The target was the VRR-NUC domain-containing protein from Campylobacter jejuni.

Target sequence: MLEKSIQSNLIKFLNNKGHYVVKVIQATKAGIPDVLACINGKFVGIECKTPKTKSNVSDLQKYNLDKISKAGGIAIVYYGQDLEEFYETITTSN

Starting antibody Fv, numbered sequentially along each chain: VH: QVQLVQSGAEVRKPGASVTVSCKTSGYRFTVGPIVWVRQAPGQGLEWMGVIDLYLKETYFAQKFKGRVTLTRDTSTSTVFMELSSLRSDDTAIYYCARDRRQYVSFYGFIHLAFWGQGTLVTVSS VL: DIVMTQSPLSLPVTPGEAASISCRSSQSLSKSDIMIYLDWYLQKPGQSPQLLIYLASDRYTGVPHRFSGSGSGTEFTLKISRVEAEDVGVYYCMQQYKGFTFGQGTKVEIK

The predicted pose of the binder on its target:
């Protein structure tokens, strides 16, 4: 499955849950996550990958994900796993 | 409160195997890597391997490749480190550790904020 | 493998004095100025290690501001501006640019 399809399916899924979701096309910061969302009052940055590329995160992507986490947001990779399982991962508290 | 609670001390003879468990709580078990580090008596810290529970991958220090097996039991939120073909210089305290970030799984980008209490493994003839 | 070399290996200090610990890597720990793959840990007597500094200079939550980290490339420094009795223990730098490698440790003790 192509990364664009994985990303598109994720965006559709999160919109269907009633969240505010945007696909990043261009931004003033380089290497920010592909998908930004507000989910239950949390800033969520989601870097989209394929199952074969799930470990391939660039230094700039790592930097931005770390800054999101430091600010109290959720920073995570989505690599095409089951969407309900992924959603539970990011919406269930510790 | 994130906790990593390890199994108790072990004594083994050379050539045997040992398994150390690391039971986790206070965070989502299926997210993020667990790192194994050991410390021989009077010595520094030495990395052994990583099990990434989110990416479902394992990575090992070259020194331990072939001797270390990392496994998990999701039903008990526990990871296991098995070291085989034990030698006397494997006598050490073995630690499990993890990052504070619940949702981030990146090889080479892991800050070990939470550590288990350590498990002493003694290998003697 | 990347070799991490700490100096000094033993550092007796007087309470209230500053302390400085150096860490040198055999290879650069960054491809750019963005990510610096160097962390600092403290192991107090009889305890598990604890994270102090990550990414060369970022203090972990709850770490006192008297601890500061700096450096890039192959040269890194941990400073304690005013050493307190609770700061005794062994300090380790750790690289994670290629695998994980700890330095030999620097034992800080009150003289």
């Amino acid at each position: 499955m192509l990364e664009k399809s994985i990303q598109s399916n994720l965006i559709k899924f999160l919109n269907n849950k009633g969240h505010y979701v945007v696909k990043v096309i261009q931004a003033t910061k380089a290497g920010i996550p592909d998908v930004l969302a507000c989910i239950n009052g949390k800033f969520v940055g989601i870097e989209c990958k394929t199952p074969k590329t799930k470990s391939n995160v660039s230094d700039l992507q790592k930097y931005n994900l770390d800054k999101i986490s430091k600010a109290g947001g959720i920073a995570i990779v989505y690599y095409g796993q089951d969407l309900e399982e992924f959603y539970e991962t990011i919406t269930t508290s510790n | 409160q994130v906790q990593l609670v390890q199994s108790g001390a072990e004594v083994r003879k050379p050539g045997a195997s040992v398994t150390v468990s690391c039971k986790t709580s206070g965070y989502r078990f299926t997210v993020g890597p667990i790192v194994w580090v050991r410390q021989a008596p009077g010595q520094g810290l030495e990395w052994m391997g990583v099990i990434d529970l989110y990416l479902k991958e394992t990575y090992f220090a070259q020194k331990f490749k072939g001797r270390v097996t990392l496994t998990r039991d999701t039903s008990t939120s526990t990871v296991f480190m098995e070291l085989s073909s034990l030698r006397s210089d494997d006598t050490a305290i073995y630690y499990c550790a993890r990052d504070r970030r619940q949702y981030v799984s990146f090889y080479g980008f892991i800050h070990l904020a939470f550590w288990g209490q350590g498990t002493l493994v003694t290998v003697s003839s | 493998d990347i070799v991490m070399t700490q100096s000094p290996l033993s550092l007796p200090v007087t309470p209230g004095e500053a302390a400085s610990i150096s860490c040198r890597s055999s290879q650069s720990l960054s491809k750019s100025d963005i990510m610096i793959y160097l962390d600092w840990y403290l192991q107090k007597p009889g305890q598990s290690p604890q994270l102090l500094i990550y990414l060369a200079s970022d203090r972990y939550t709850g770490v006192p501001h008297r601890f500061s980290g700096s450096g890039s490339g192959t040269e890194f420094t941990l400073k304690i501006s005013r050493v307190e009795a609770e700061d005794v223990g062994v300090y380790y730098c750790m690289q994670q640019y290629k695998g994980f490698t700890f330095g030999q440790g620097t034992k800080v003790e009150i003289k």

Nothing here was measured; every structure and outcome is a computed prediction.

## Trial 1

Versus the starting design, which served as the reference, heavy F106→D with light Y37→Q was predicted to bind worse. Light Y37, in CDR-L1, had hydrogen-bonded to target D59 and K62, whereas glutamine only grazed D59. Neither residue at heavy 106 made steady contact, so the lost bonds were the likelier cause.

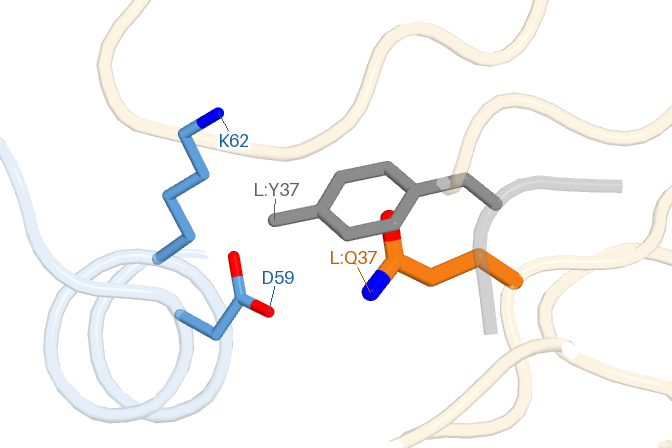
Light Y37→Q near target D59 and K62, with the old side chain gray, the new one orange and target residues blue. In every panel, a dashed line is a polar contact in that particular model; the text follows the consensus of the predictions, so the two can differ.

## Trial 2

The binder with heavy G26→N, E57→Y and F109→N was a comparable predicted hit to the reference, which stayed. Heavy F109, in CDR-H3, had rested against target K62 and D66, but asparagine hardly reached K62. Position 57 lost its packing on target K54, and 26 mattered little to the contacts. Heavy R100 gained a salt bridge to target D66 and heavy F106 settled against K62, perhaps compensating.

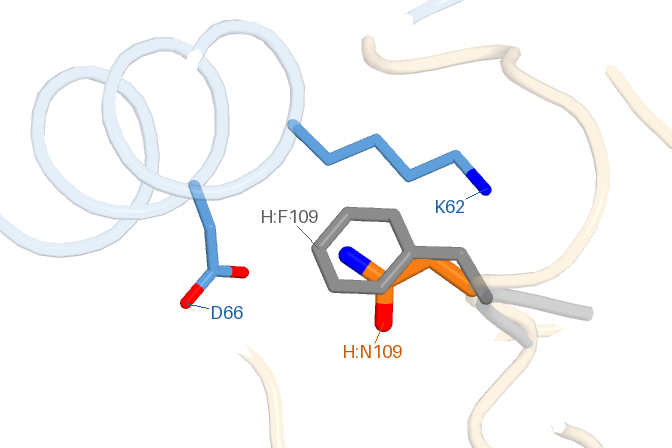
Heavy F109→N near target K62 and D66.

## Trial 3

Introduced together, heavy L55→K and light L55→V were a setback for predicted binding. In CDR-H2, lysine kept the backbone hydrogen bond to target K54 and added a bond to S55, but gave up leucine's packing against Y79. That hydrophobic contact may have been worth more. Light 55 only skimmed the target either way.

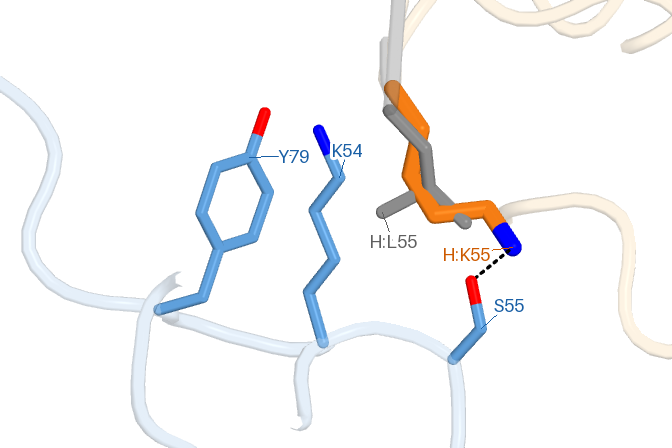
Heavy L55→K near target K54, S55 and Y79.

## Trial 4

Taken together, heavy Y103→L and light D58→F appeared to disfavor binding in the model. The CDR-H3 tyrosine had covered target I74, I76 and T89; leucine touched I76 and S93 instead. Phenylalanine in CDR-L2 removed a salt bridge to target K70. Either loss could have been responsible.

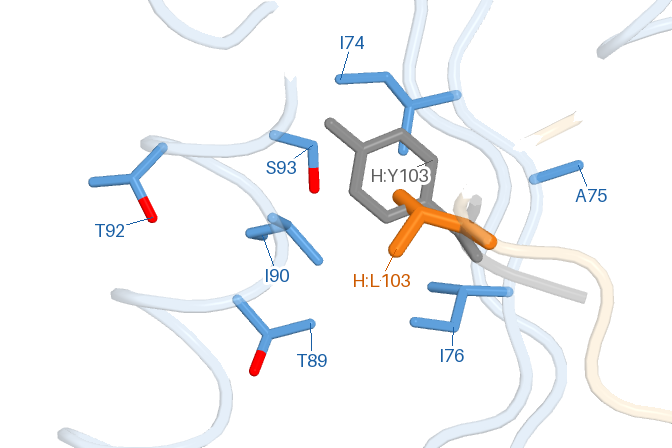
Heavy Y103→L near target I74, I76, T89 and S93.

## Trial 5

The variant with light I34→L and Y37→S was predicted to bind far less strongly than the reference. Leucine lay against target Y63 as isoleucine had. Serine, probably too short to reach, lost tyrosine's hold on target D59 and K62, making it the stronger suspect.

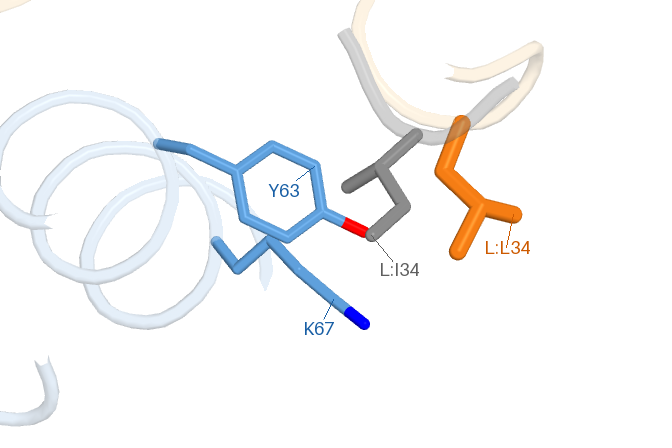
Light I34→L near target Y63 and K67, with the old binder laid onto the new pose.

## Trial 6

Per the model, heavy K56→R and T58→I with light M35→L probably enhanced recognition of the target. Arginine in CDR-H2 formed a salt bridge to target E85, where lysine had made no lasting contact. Light L35 preserved methionine's packing on target D59, K62 and Y63, and heavy 58 stayed out of contact. The bridge may have helped, though no swap was tested alone. All three entered the new reference.

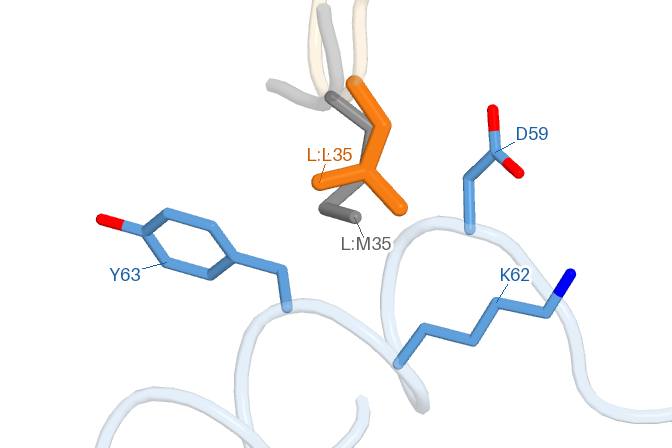
Light M35→L near target D59, K62 and Y63.

## Trial 7

Versus that reference, heavy Y27→L with Y54→V was predicted to bind far worse. Heavy Y54, in CDR-H2, had packed against target I76 and Y79 and hydrogen-bonded to Q81 and the V77 backbone. Valine retained only the I76 contact and a backbone bond to Y79, suggesting that tyrosine's ring and hydroxyl suited this site. Heavy 27 also exchanged a backbone bond to target N94 for packing.

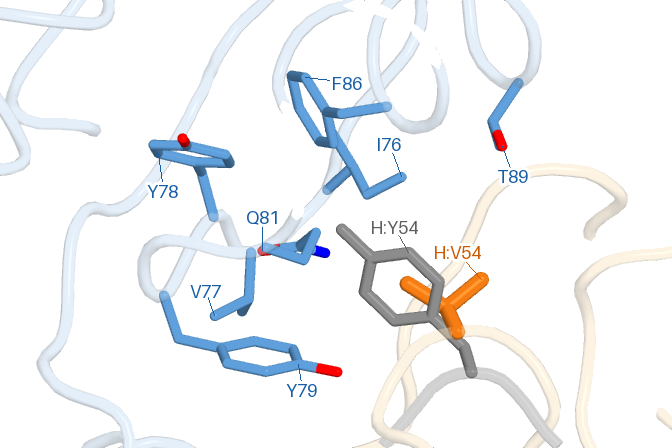
Heavy Y54→V near target I76, V77, Y79 and Q81.

## Trial 8

The binder with heavy Y54→N, light L35→F and light Y37→K was a far weaker predicted hit than the reference. It could not be placed reliably on the target, so its contacts were unknown. Two well-connected tyrosines had gone at once, but the blame could not be divided.

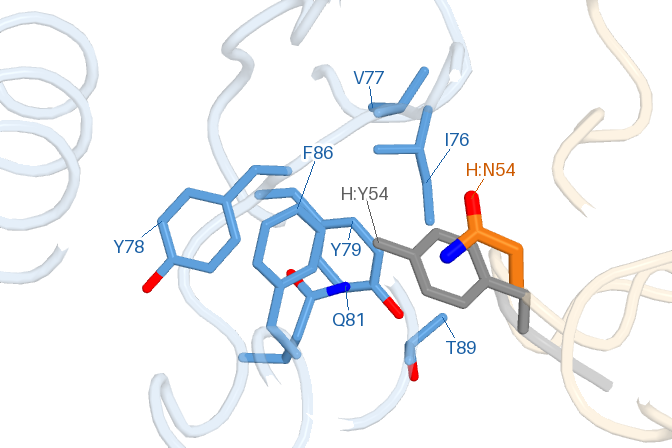
Heavy Y54→N with target I76, V77, Y79 and Q81.

## Trial 9

Introduced into the reference, heavy L55→S, E57→S and F109→K were a large setback for predicted binding. The small serines gave up close contact with target K54, S55 and Y79. Lysine at heavy 109 put a positive charge beside target K62. Since neutral asparagine there had been tolerated in trial 2, repulsion plausibly added to the damage.

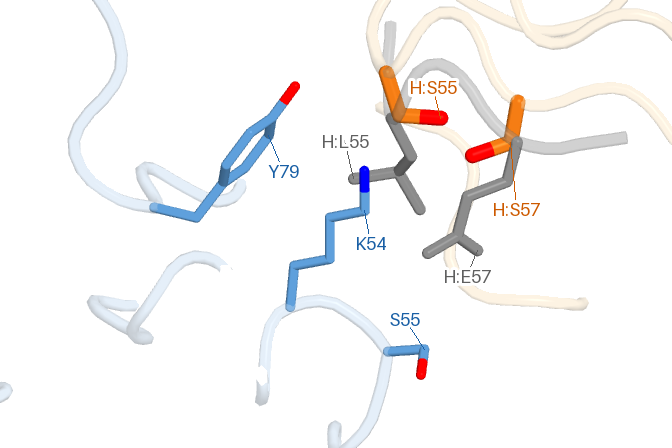
Heavy L55→S and E57→S near target K54, S55 and Y79.

## Trial 10

As a pair, heavy Y103→H and light Y37→F appeared to strongly disfavor binding in the model. Histidine kept target I74 and added I76 and a bond to the T89 backbone. Phenylalanine still leaned on target D59 but, lacking a hydroxyl, lost the hydrogen bonds to D59 and K62. This pointed to the hydroxyl, although heavy R56 also lost its bridge to target E85.

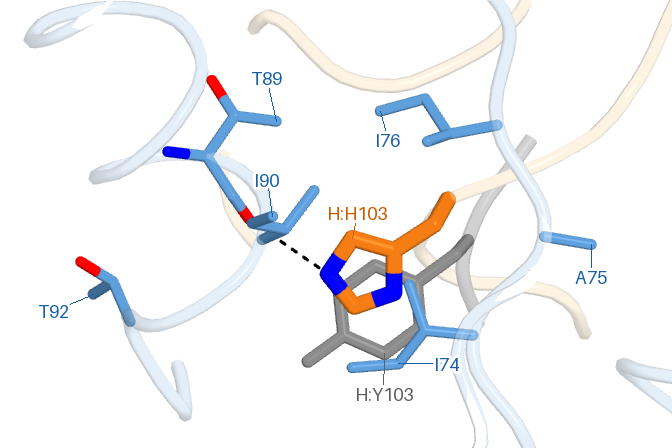
Heavy Y103→H near target I74, I76 and T89.

## Trial 11

The variant with heavy Y27→T, heavy E57→D and light I34→F was expected to bind much less strongly than the reference. Threonine lost the backbone bond to target N94. The shorter aspartate kept a bond to target S55 but left K54, while phenylalanine held target L60 and Y63 but left D59. These modest losses did not clearly explain so large a drop.

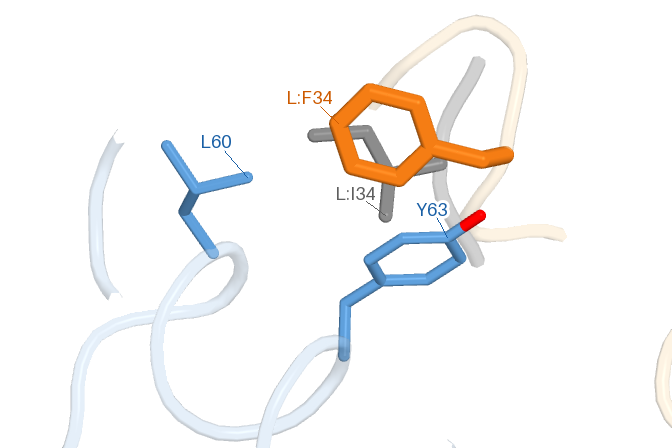
Light I34→F near target L60 and Y63, with the old binder laid onto the new pose.

## Trial 12

Per the model, heavy F106→W with H111→N probably improved recognition, and both swaps joined the reference. Phenylalanine had by now come to rest on target V57, K62 and L65. Tryptophan met the same residues, and its larger ring may have covered them more fully. Heavy 111 made no steady contact either way. Heavy Y107 gained a backbone bond to target K62, while the bridge to target E85 disappeared.

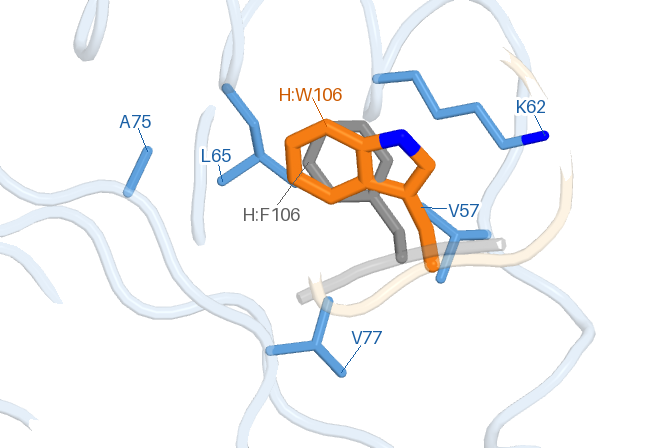
Heavy F106→W near target V57, K62 and L65.

## Trial 13

Versus the updated reference, heavy V31→A with light Q96→S was predicted to bind better, and both were kept. Heavy 31, in CDR-H1, only brushed the target, and light 96 had no stable contact, so direct contacts explained little. Alanine may have made room for neighbors: heavy Y54 now reached target T89, heavy Y103 packed on I76, and heavy R56 regained E85.

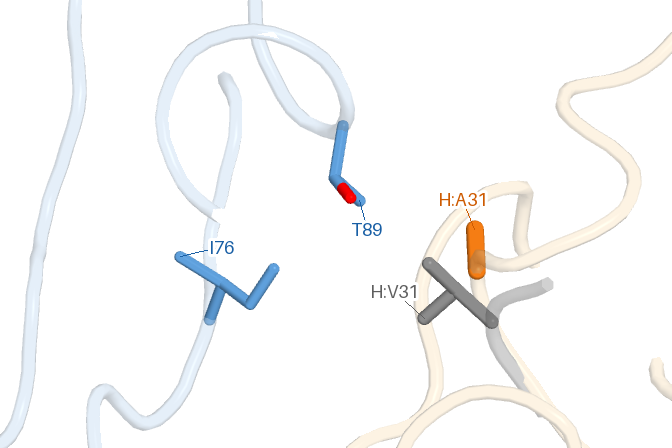
Heavy V31→A near target I76 and T89.

## Trial 14

The binder with heavy R28→Y, heavy A31→L and light Y37→N was a much weaker predicted hit than the reference. Tyrosine at 28 still lay on target T89 and T92 but lost arginine's bond to the T92 backbone. Leucine pressed against target T89 while heavy Y54 and Y103 lost contacts there and at I76, consistent with crowding. Light N37 no longer held target D59 or K62.

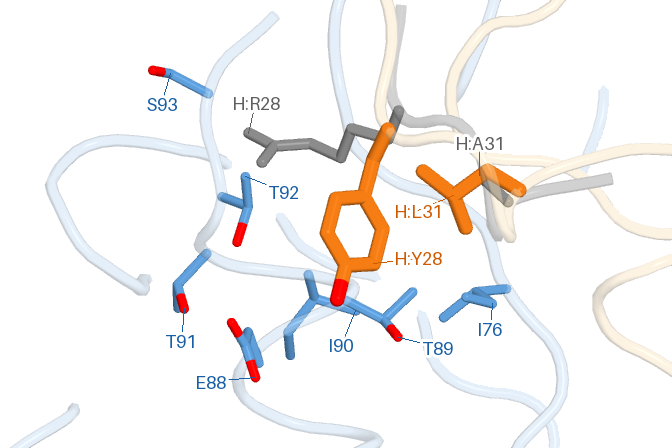
Heavy R28→Y and A31→L near target I76, T89 and T92.

## Trial 15

Introduced together, heavy R28→M and R101→A were a major setback for predicted binding. Methionine kept packing on target T92 but lost T89 and the backbone hydrogen bond. Alanine in CDR-H3 removed both a salt bridge to target D66 and contact with S69. Each arginine had combined reach with a polar tip, which neither replacement could supply.

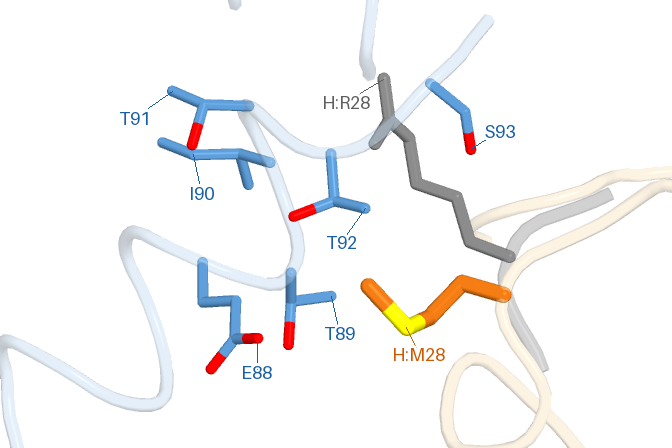
Heavy R28→M near target T89 and T92.

## Trial 16

Taken as a set, heavy R101→N, light L35→N and light Y54→R appeared to disfavor binding in the model. Heavy N101 bonded to target S69 but lost the D66 bridge, as did heavy R100. Light N35 traded its packing on target D59, K62 and Y63 for a bond to the D59 backbone. Light R54, in the framework, bridged to target D66 but sat close to positively charged K70, which tyrosine had packed against. The new polar contacts apparently fell short of the old ones.

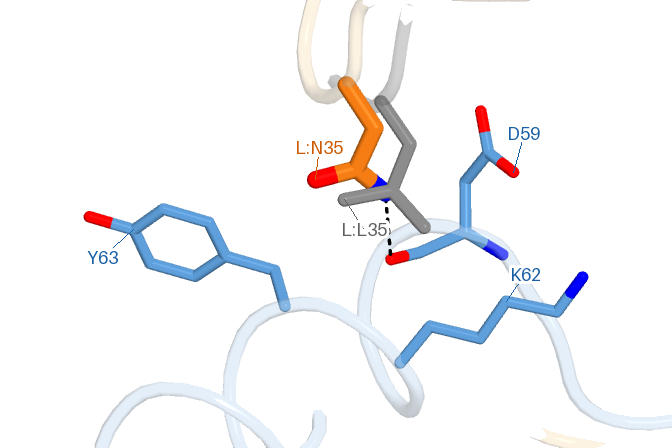
Light L35→N near target D59, K62 and Y63.

## What the predictions favor

The best design came from trial 13 and was predicted to bind far better than the start, with a confidently modelled interface. It carried heavy V31→A, K56→R, T58→I, F106→W and H111→N, plus light M35→L and Q96→S.

Final sequence: VH: QVQLVQSGAEVRKPGASVTVSCKTSGYRFTAGPIVWVRQAPGQGLEWMGVIDLYLREIYFAQKFKGRVTLTRDTSTSTVFMELSSLRSDDTAIYYCARDRRQYVSWYGFINLAFWGQGTLVTVSS VL: DIVMTQSPLSLPVTPGEAASISCRSSQSLSKSDILIYLDWYLQKPGQSPQLLIYLASDRYTGVPHRFSGSGSGTEFTLKISRVEAEDVGVYYCMQSYKGFTFGQGTKVEIK

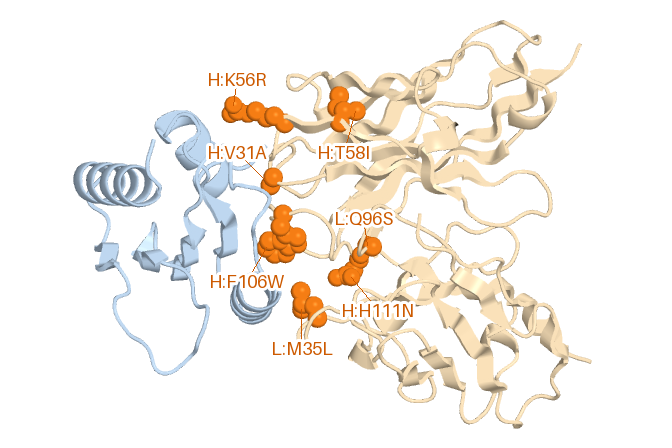
The final complex, with the target pale blue, the binder pale orange and side chains that differ from the start as orange spheres.

Swaps always came in groups, so individual preferences remain inferences. Along the target helix from D59 to K70, the predictions favor tyrosine at light 37 for its hydrogen bonds, aliphatic residues at light 34 and 35, and a large aromatic at heavy 106. They also favor complementary charges, with heavy R101 facing target D66 and light D58 facing target K70.

Around the target's I74–Y78 strand and nearby T89, they favor tyrosines at heavy 54 and 103, which both pack and hydrogen-bond. Leucine suits heavy 55 beside target Y79, arginine suits heavy 28 beside target T92, and a small residue suits heavy 31.

The predictions argue against replacing these tyrosines, trading hydrophobic packing at heavy 55 or light 35 for polar contacts, or putting positive charge at heavy 109 beside target K62.